Side-chain changes in a minibinder against a Chloroflexota SCP2 domain protein

A phenylalanine flanked by methionines stands out on the largely nonpolar site of the target, an SCP2 sterol-binding domain-containing protein from Chloroflexota. An 80-residue minibinder lays its first helix across this site, with its second and third helices at the edges. All structures and effects on binding described here are computed predictions, not measurements.

Target sequence: MPIPDTAKEIIEAMPRAFQPEKAQGLRATYQLELSGEGGGTWVMEIADGRCQVREGRADAPDGTLTMAASDYVALAKGELDVMGAFMSGRIQFQGDLGLAAKLPSLFKR

Starting binder sequence: SMLKQAIVISYLVLHLIVFLYRAGLVNPSKEEFRKMVKKEAKEIRKLLKKSKDPKVKKFFNEEIEELEEDAEEAIKEFDD

In silico complex, binder last:
Amino acid sequence: MPIPDTAKEIIEAMPRAFQPEKAQGLRATYQLELSGEGGGTWVMEIADGRCQVREGRADAPDGTLTMAASDYVALAKGELDVMGAFMSGRIQFQGDLGLAAKLPSLFKR
Amino acid sequence: SMLKQAIVISYLVLHLIVFLYRAGLVNPSKEEFRKMVKKEAKEIRKLLKKSKDPKVKKFFNEEIEELEEDAEEAIKEFDD
């Protein structure tokens, strides 16, 4: 089976794995900005035991991840030199790292 | 800090790799999947050795171990 062709497919799949019982009382908004072909702008909003992903921008996100769409796909495939990309400025994150580190636990493993 | 950002981003990558495999959104061979997980886990551990924050080291070392266990469970599920 092929790996998802676009970052959109990957991002929009995340809500299906959300575990409301682990997100009790959590409110978080994360902005994803992907440049280039297959890219776009998405917001993940977690609140009231719900997770929603939408295209667009948040007014005051808790964090923003910025990178090329092609790098995001390579990252998902385990083919990206993450440290190299981060050090060269190809991956940029601004915002609450502590909160970002908690997000994966809210989704099925 | 740049180090903490690198650790968090690399951790998110590892989690994404395991998530995509378990969700059936990617379909590498079992050996390719093990290699992907091992590669990313090794990179995070290298970064953690540079960290001076014991809470960061403890948290992420435990998370990596859990993800490695989850990855092996996923492989076992596909064997059956």

That phenylalanine is target F86. Each round changes the binder and compares the result with the parent sequence, meaning the best design up to that point.

Round 1 changes A to L at position 6, where the alanine on the first helix rests against target F86. Computed binding goes up sharply, and the variant becomes the parent sequence. The leucine reaches target M83 as well as F86, and binder L16 gains contact with target Y72. The longer nonpolar side chain probably fills space that alanine leaves empty.

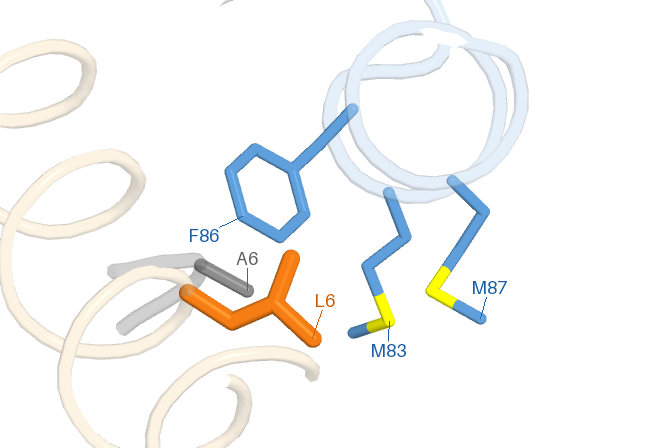
A to L at position 6, with the old side chain in gray, the new one in orange and target M83, F86 and M87 in blue. Throughout, dashed lines are the polar contacts of just the one model drawn; only those that persist from model to model count as bonds in the text.

Round 2 changes K to L at position 4, a first-helix lysine lying against target L97. Predicted affinity is about the same, so the parent sequence stays. The leucine also meets L97, which suggests that the lysine's hydrocarbon stem already supplies much of the packing available there.

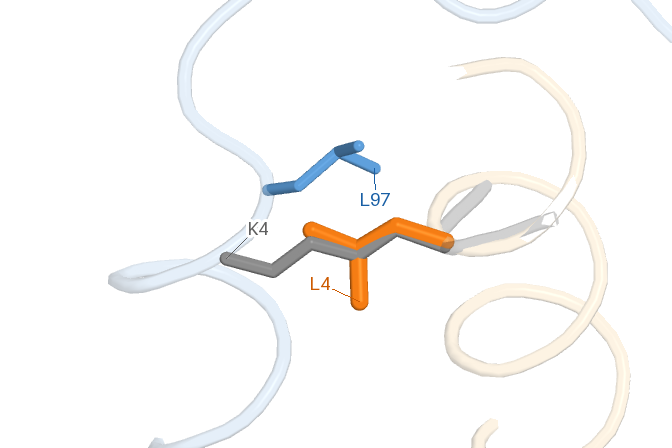
K to L at position 4, beside target L97.

In round 3, the change is R to A at position 22. This arginine, late in the first helix, lies against target R109 and hydrogen-bonds to its backbone. Computed binding hardly moves, and the change is not kept. Alanine loses the hydrogen bond and only grazes R109, so the arginine's interactions appear to add little net benefit.

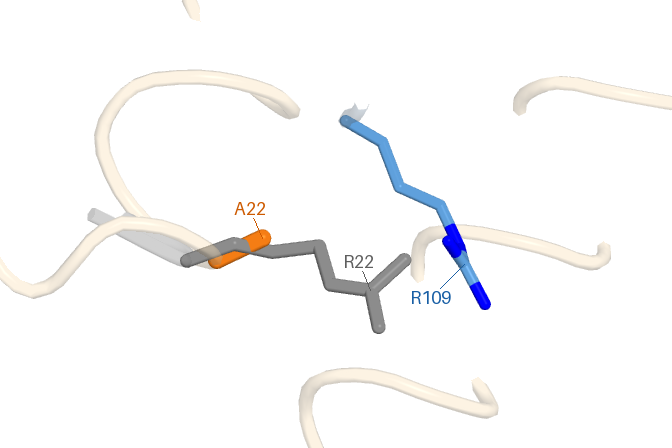
R to A at position 22, beside target R109.

Round 4 changes Q to I at position 5, where the first-helix glutamine touches target F86 and L97. This is expected to hurt binding badly and is dropped. The variant cannot be placed reliably on the target, leaving no contacts to explain the result. The position may need glutamine's flexibility or polar tip, both of which isoleucine lacks.

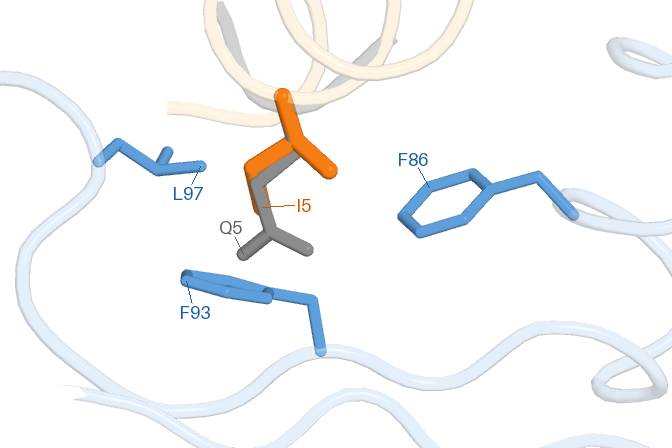
Q to I at position 5, with target F86, F93 and L97.

Round 5 combines L to I at position 16 with F to T at position 59. The first-helix leucine sits against target Y72 and A76, while the third-helix phenylalanine just brushes target A101. Computed binding goes down steeply, and neither change is kept. No dependable bound structure emerges. Both new residues branch close to the backbone, which could disturb helix packing, but their effects cannot be separated.

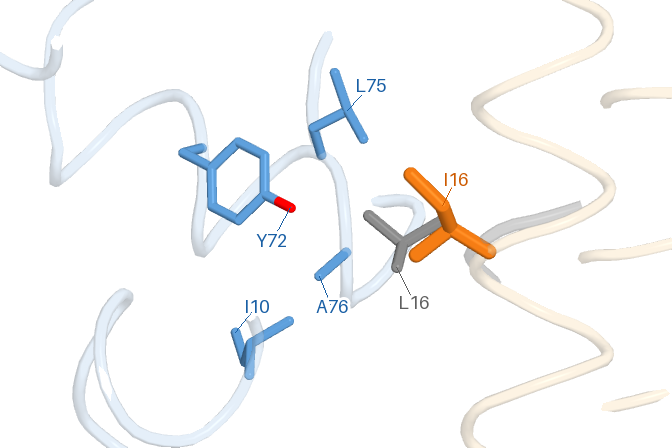
L to I at position 16, with target I10, Y72, L75 and A76.

Round 6 changes L to V at position 12, midway along the first helix and in contact with target P104. The change is expected to reduce affinity, so leucine stays. Valine still meets P104, but binder I9 loses contact with target I91. The shorter side chain may seat this stretch of helix less snugly.

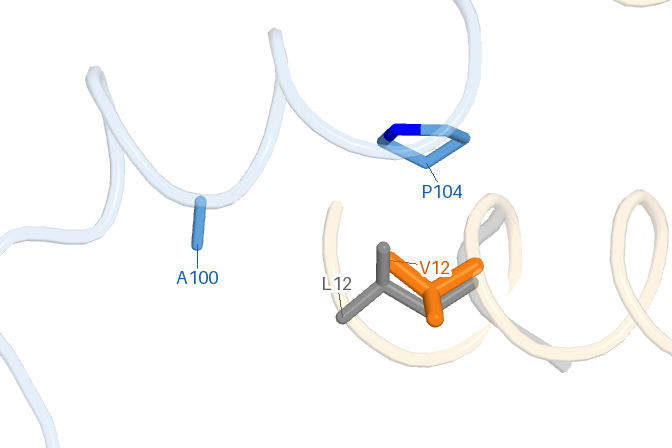
L to V at position 12, with target A100 and P104.

On the second helix, round 7 changes E to F at position 40, where the glutamate makes only glancing contact with target L80 and V82. Computed binding goes down, and the parent sequence stands. The phenylalanine settles against V82, while binder L16 parts from target Y72. A bulky ring at the edge may shift the binder at the expense of more central packing.

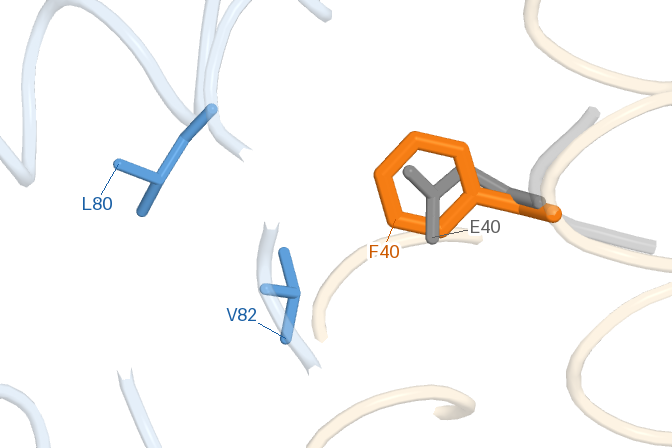
E to F at position 40, near target L80 and V82.

Round 8 pairs Y to T at position 11 with R to Q at position 22, both in the first helix. The tyrosine lies on target P104, and the arginine hydrogen-bonds to the backbone of target R109. The pair is expected to reduce affinity greatly and is discarded. The modelled complex is too uncertain to yield contacts. Since alanine is tolerated at position 22, losing the tyrosine ring is the likelier cause, although that change is not tested alone.

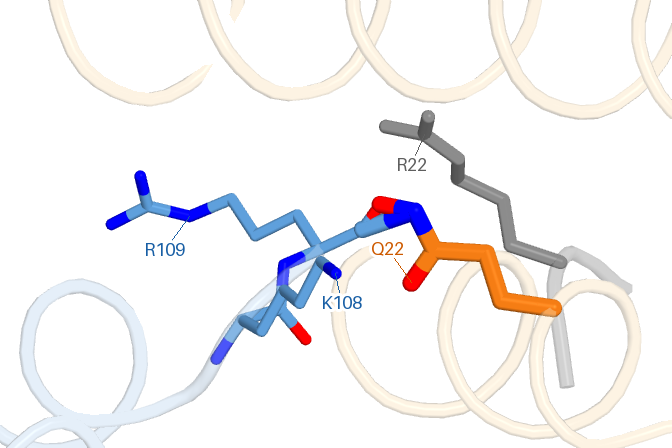
R to Q at position 22, with target K108 and R109.

Round 9 combines K to L at position 4 with M to I at position 36. The lysine touches target L97, and the second-helix methionine touches target G78 in a loop. Together the changes are expected to enhance affinity, and both enter the parent sequence. The leucine keeps the L97 contact, while the isoleucine only skims target K77 and G78. The position 4 change is neutral alone, which points to the isoleucine or the combination, but the contacts do not explain the gain.

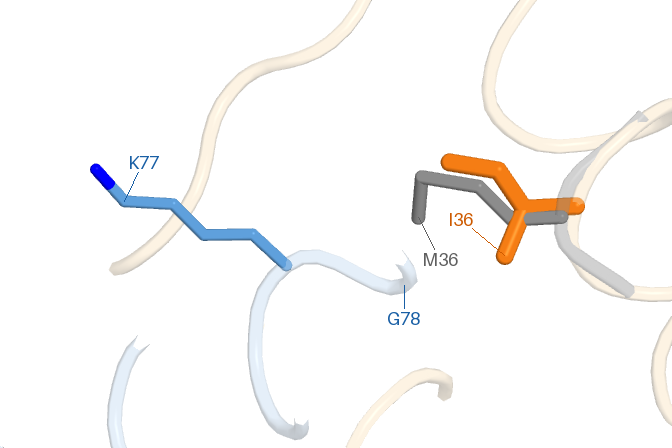
M to I at position 36, near target K77 and G78.

Round 10 changes Y to F at position 11 and F to N at position 60. The tyrosine now contacts target A101 and P104, and the third-helix phenylalanine also meets A101. Computed binding falls a long way, and the pair is set aside. Neither new residue holds a stable contact with the target. Binder L16 and F19 lose target Y72 and A13, respectively, though binder D70 gains a salt bridge to target R109. Lost packing around A101 is a plausible cause, and either change could be responsible.

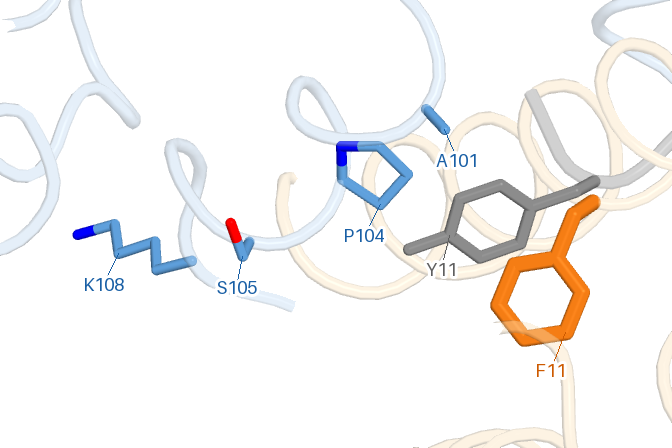
Y to F at position 11, with target A101, P104, S105 and K108.

Round 11 changes L to E at position 12, replacing the leucine that rests on target P104. This is expected to hurt binding severely and is not adopted. Glutamate still touches P104. Binder V8 gains target A100 and binder D70 pairs with target R109, but binder Y11 loses target A101. The likely cost is drawing a charged group out of water into nonpolar surroundings.

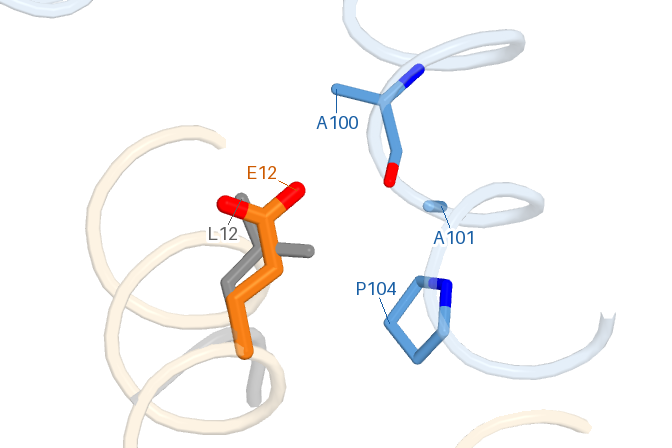
L to E at position 12, with target A100, A101 and P104.

In round 12, the change is L to Y at position 6, where leucine contacts target M83 and F86. Computed binding goes down sharply, so leucine is retained. Tyrosine adds target M87, and new contacts elsewhere include a hydrogen bond from binder Q5 to the backbone of target F93. However, binder L4 and I9 lose target L97 and I91, respectively, and binder H15 loses its hydrogen bond to target P104. The large, polar-tipped ring seems to displace the helix.

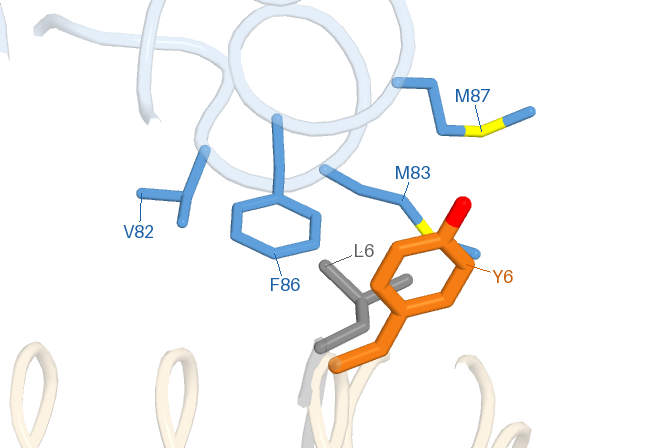
L to Y at position 6, with target V82, M83, F86 and M87.

Round 13 changes L to W at position 16, the leucine beside target Y72 and A76. The change is expected to reduce affinity by a wide margin and is rejected. Tryptophan keeps those partners and extends to target I10, M14 and L75, but binder L4, I9 and Y11 separate from target L97, I91 and A101, respectively. The ring probably overfills its space, gaining local contact while loosening the earlier turns of the helix.

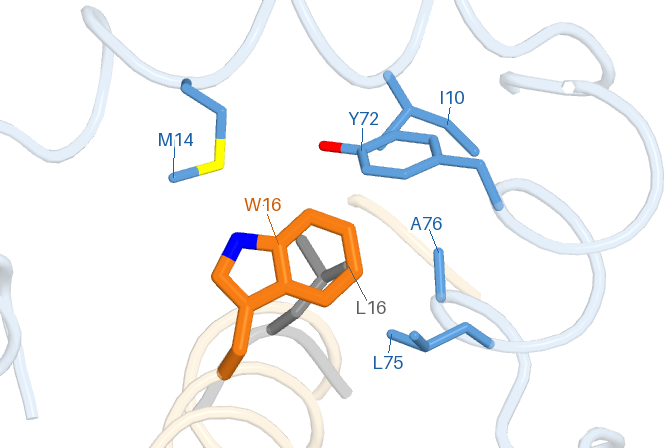
L to W at position 16, with target I10, M14, Y72, L75 and A76.

Round 14 changes H to F at position 15, where the first-helix histidine lies against target P104 and hydrogen-bonds to its backbone. Computed binding stays roughly level, and histidine remains. Phenylalanine cannot form that bond but touches target M14, P104, F107 and R109, while binder V8 gains target A100. Broader packing may offset the lost polar interaction.

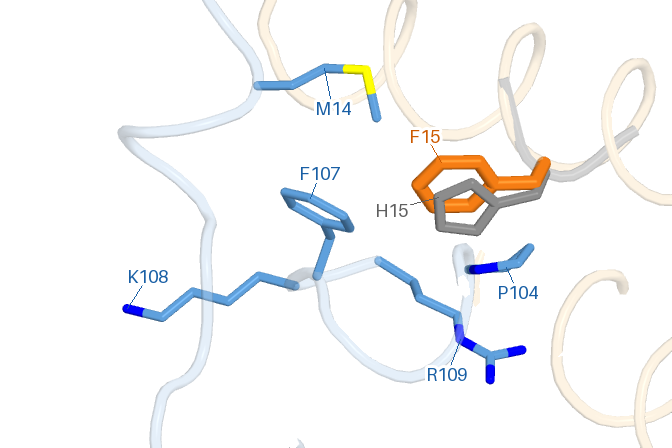
H to F at position 15, with target M14, P104, F107, K108 and R109.

Round 15 changes L to A at position 20, a first-helix leucine in contact with target I10 and A76. This is expected to help binding greatly, and the variant becomes the parent sequence. Alanine retains only I10, but binder F19 and L25 now reach I10 too, and binder L16 gains target L75. Binder H15 loses its hydrogen bond to target P104. Removing bulk probably lets this end of the helix settle closer to the target.

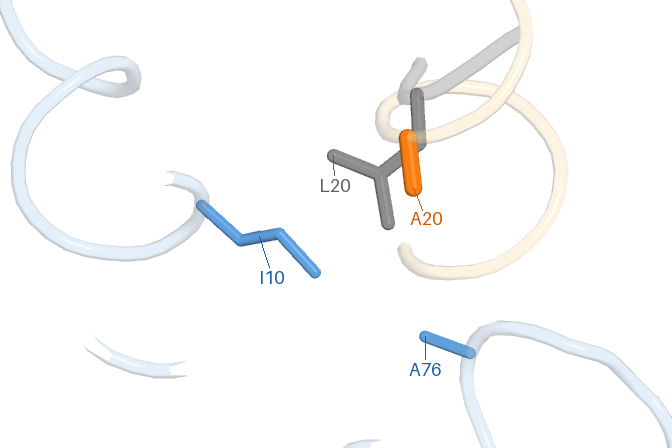
L to A at position 20, with target I10 and A76.

Round 16 joins K to R at position 39 with F to A at position 59. The second-helix lysine scarcely reaches target D81, and the phenylalanine now rests on target A101. Predicted affinity is essentially unchanged, and neither change is carried forward. Arginine hydrogen-bonds to the backbone of target G78, alanine has no lasting target contact, and binder E66 gains a salt bridge to target K108. Gains and losses may cancel, or each may be small.

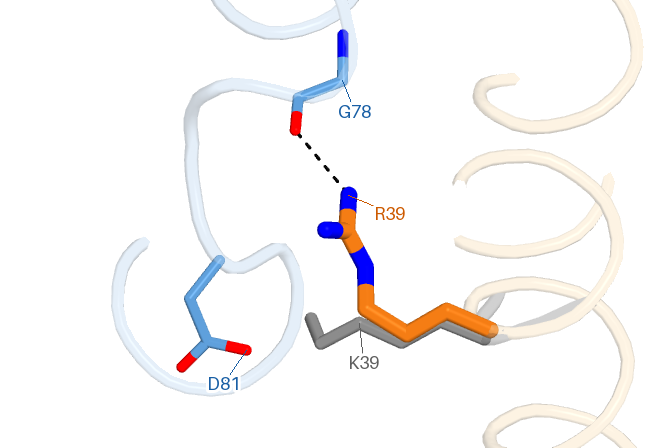
K to R at position 39, near target G78 and D81.

The best design overall comes from round 15. It carries K to L at position 4, A to L at position 6, L to A at position 20 and M to I at position 36. Its computed binding is far above that of the starting sequence, and its interface is predicted with confidence.

Final binder sequence: SMLLQLIVISYLVLHLIVFAYRAGLVNPSKEEFRKIVKKEAKEIRKLLKKSKDPKVKKFFNEEIEELEEDAEEAIKEFDD

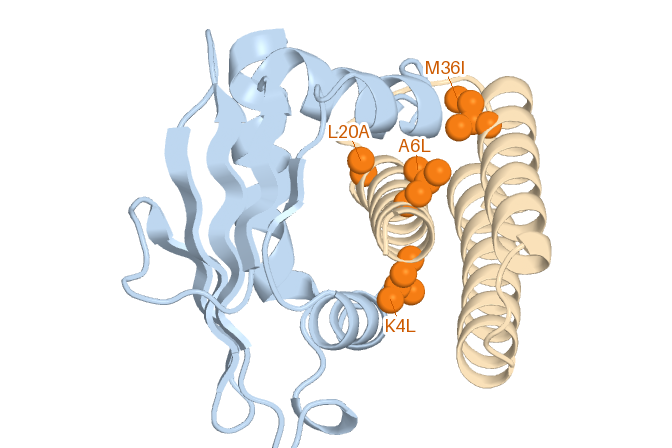
The final complex, with the target in pale blue, the binder in pale orange and side chains that differ from the start as orange spheres.

For this target, the predictions favor a mostly nonpolar first helix with side chains closely matched to the available space. Leucine is preferred at binder position 6 against target M83 and F86, at position 12 against target P104, and at position 16 against target Y72, L75 and A76. Position 20 favors a small alanine beside target I10, and position 5 favors glutamine over isoleucine. Paired changes support keeping the binder's aromatic Y11 and F60 near target A101, and using binder L4 with I36, without establishing each residue's share. Binder positions 15 and 22 are more tolerant, and their hydrogen bonds appear dispensable.

The predictions disfavor a negative charge or a shorter side chain at position 12, and large rings at positions 6, 16 and 40. Each of those rings gains local contacts while others are lost along the first helix, so the favored side chain is one that fills its space and leaves the rest of that helix seated.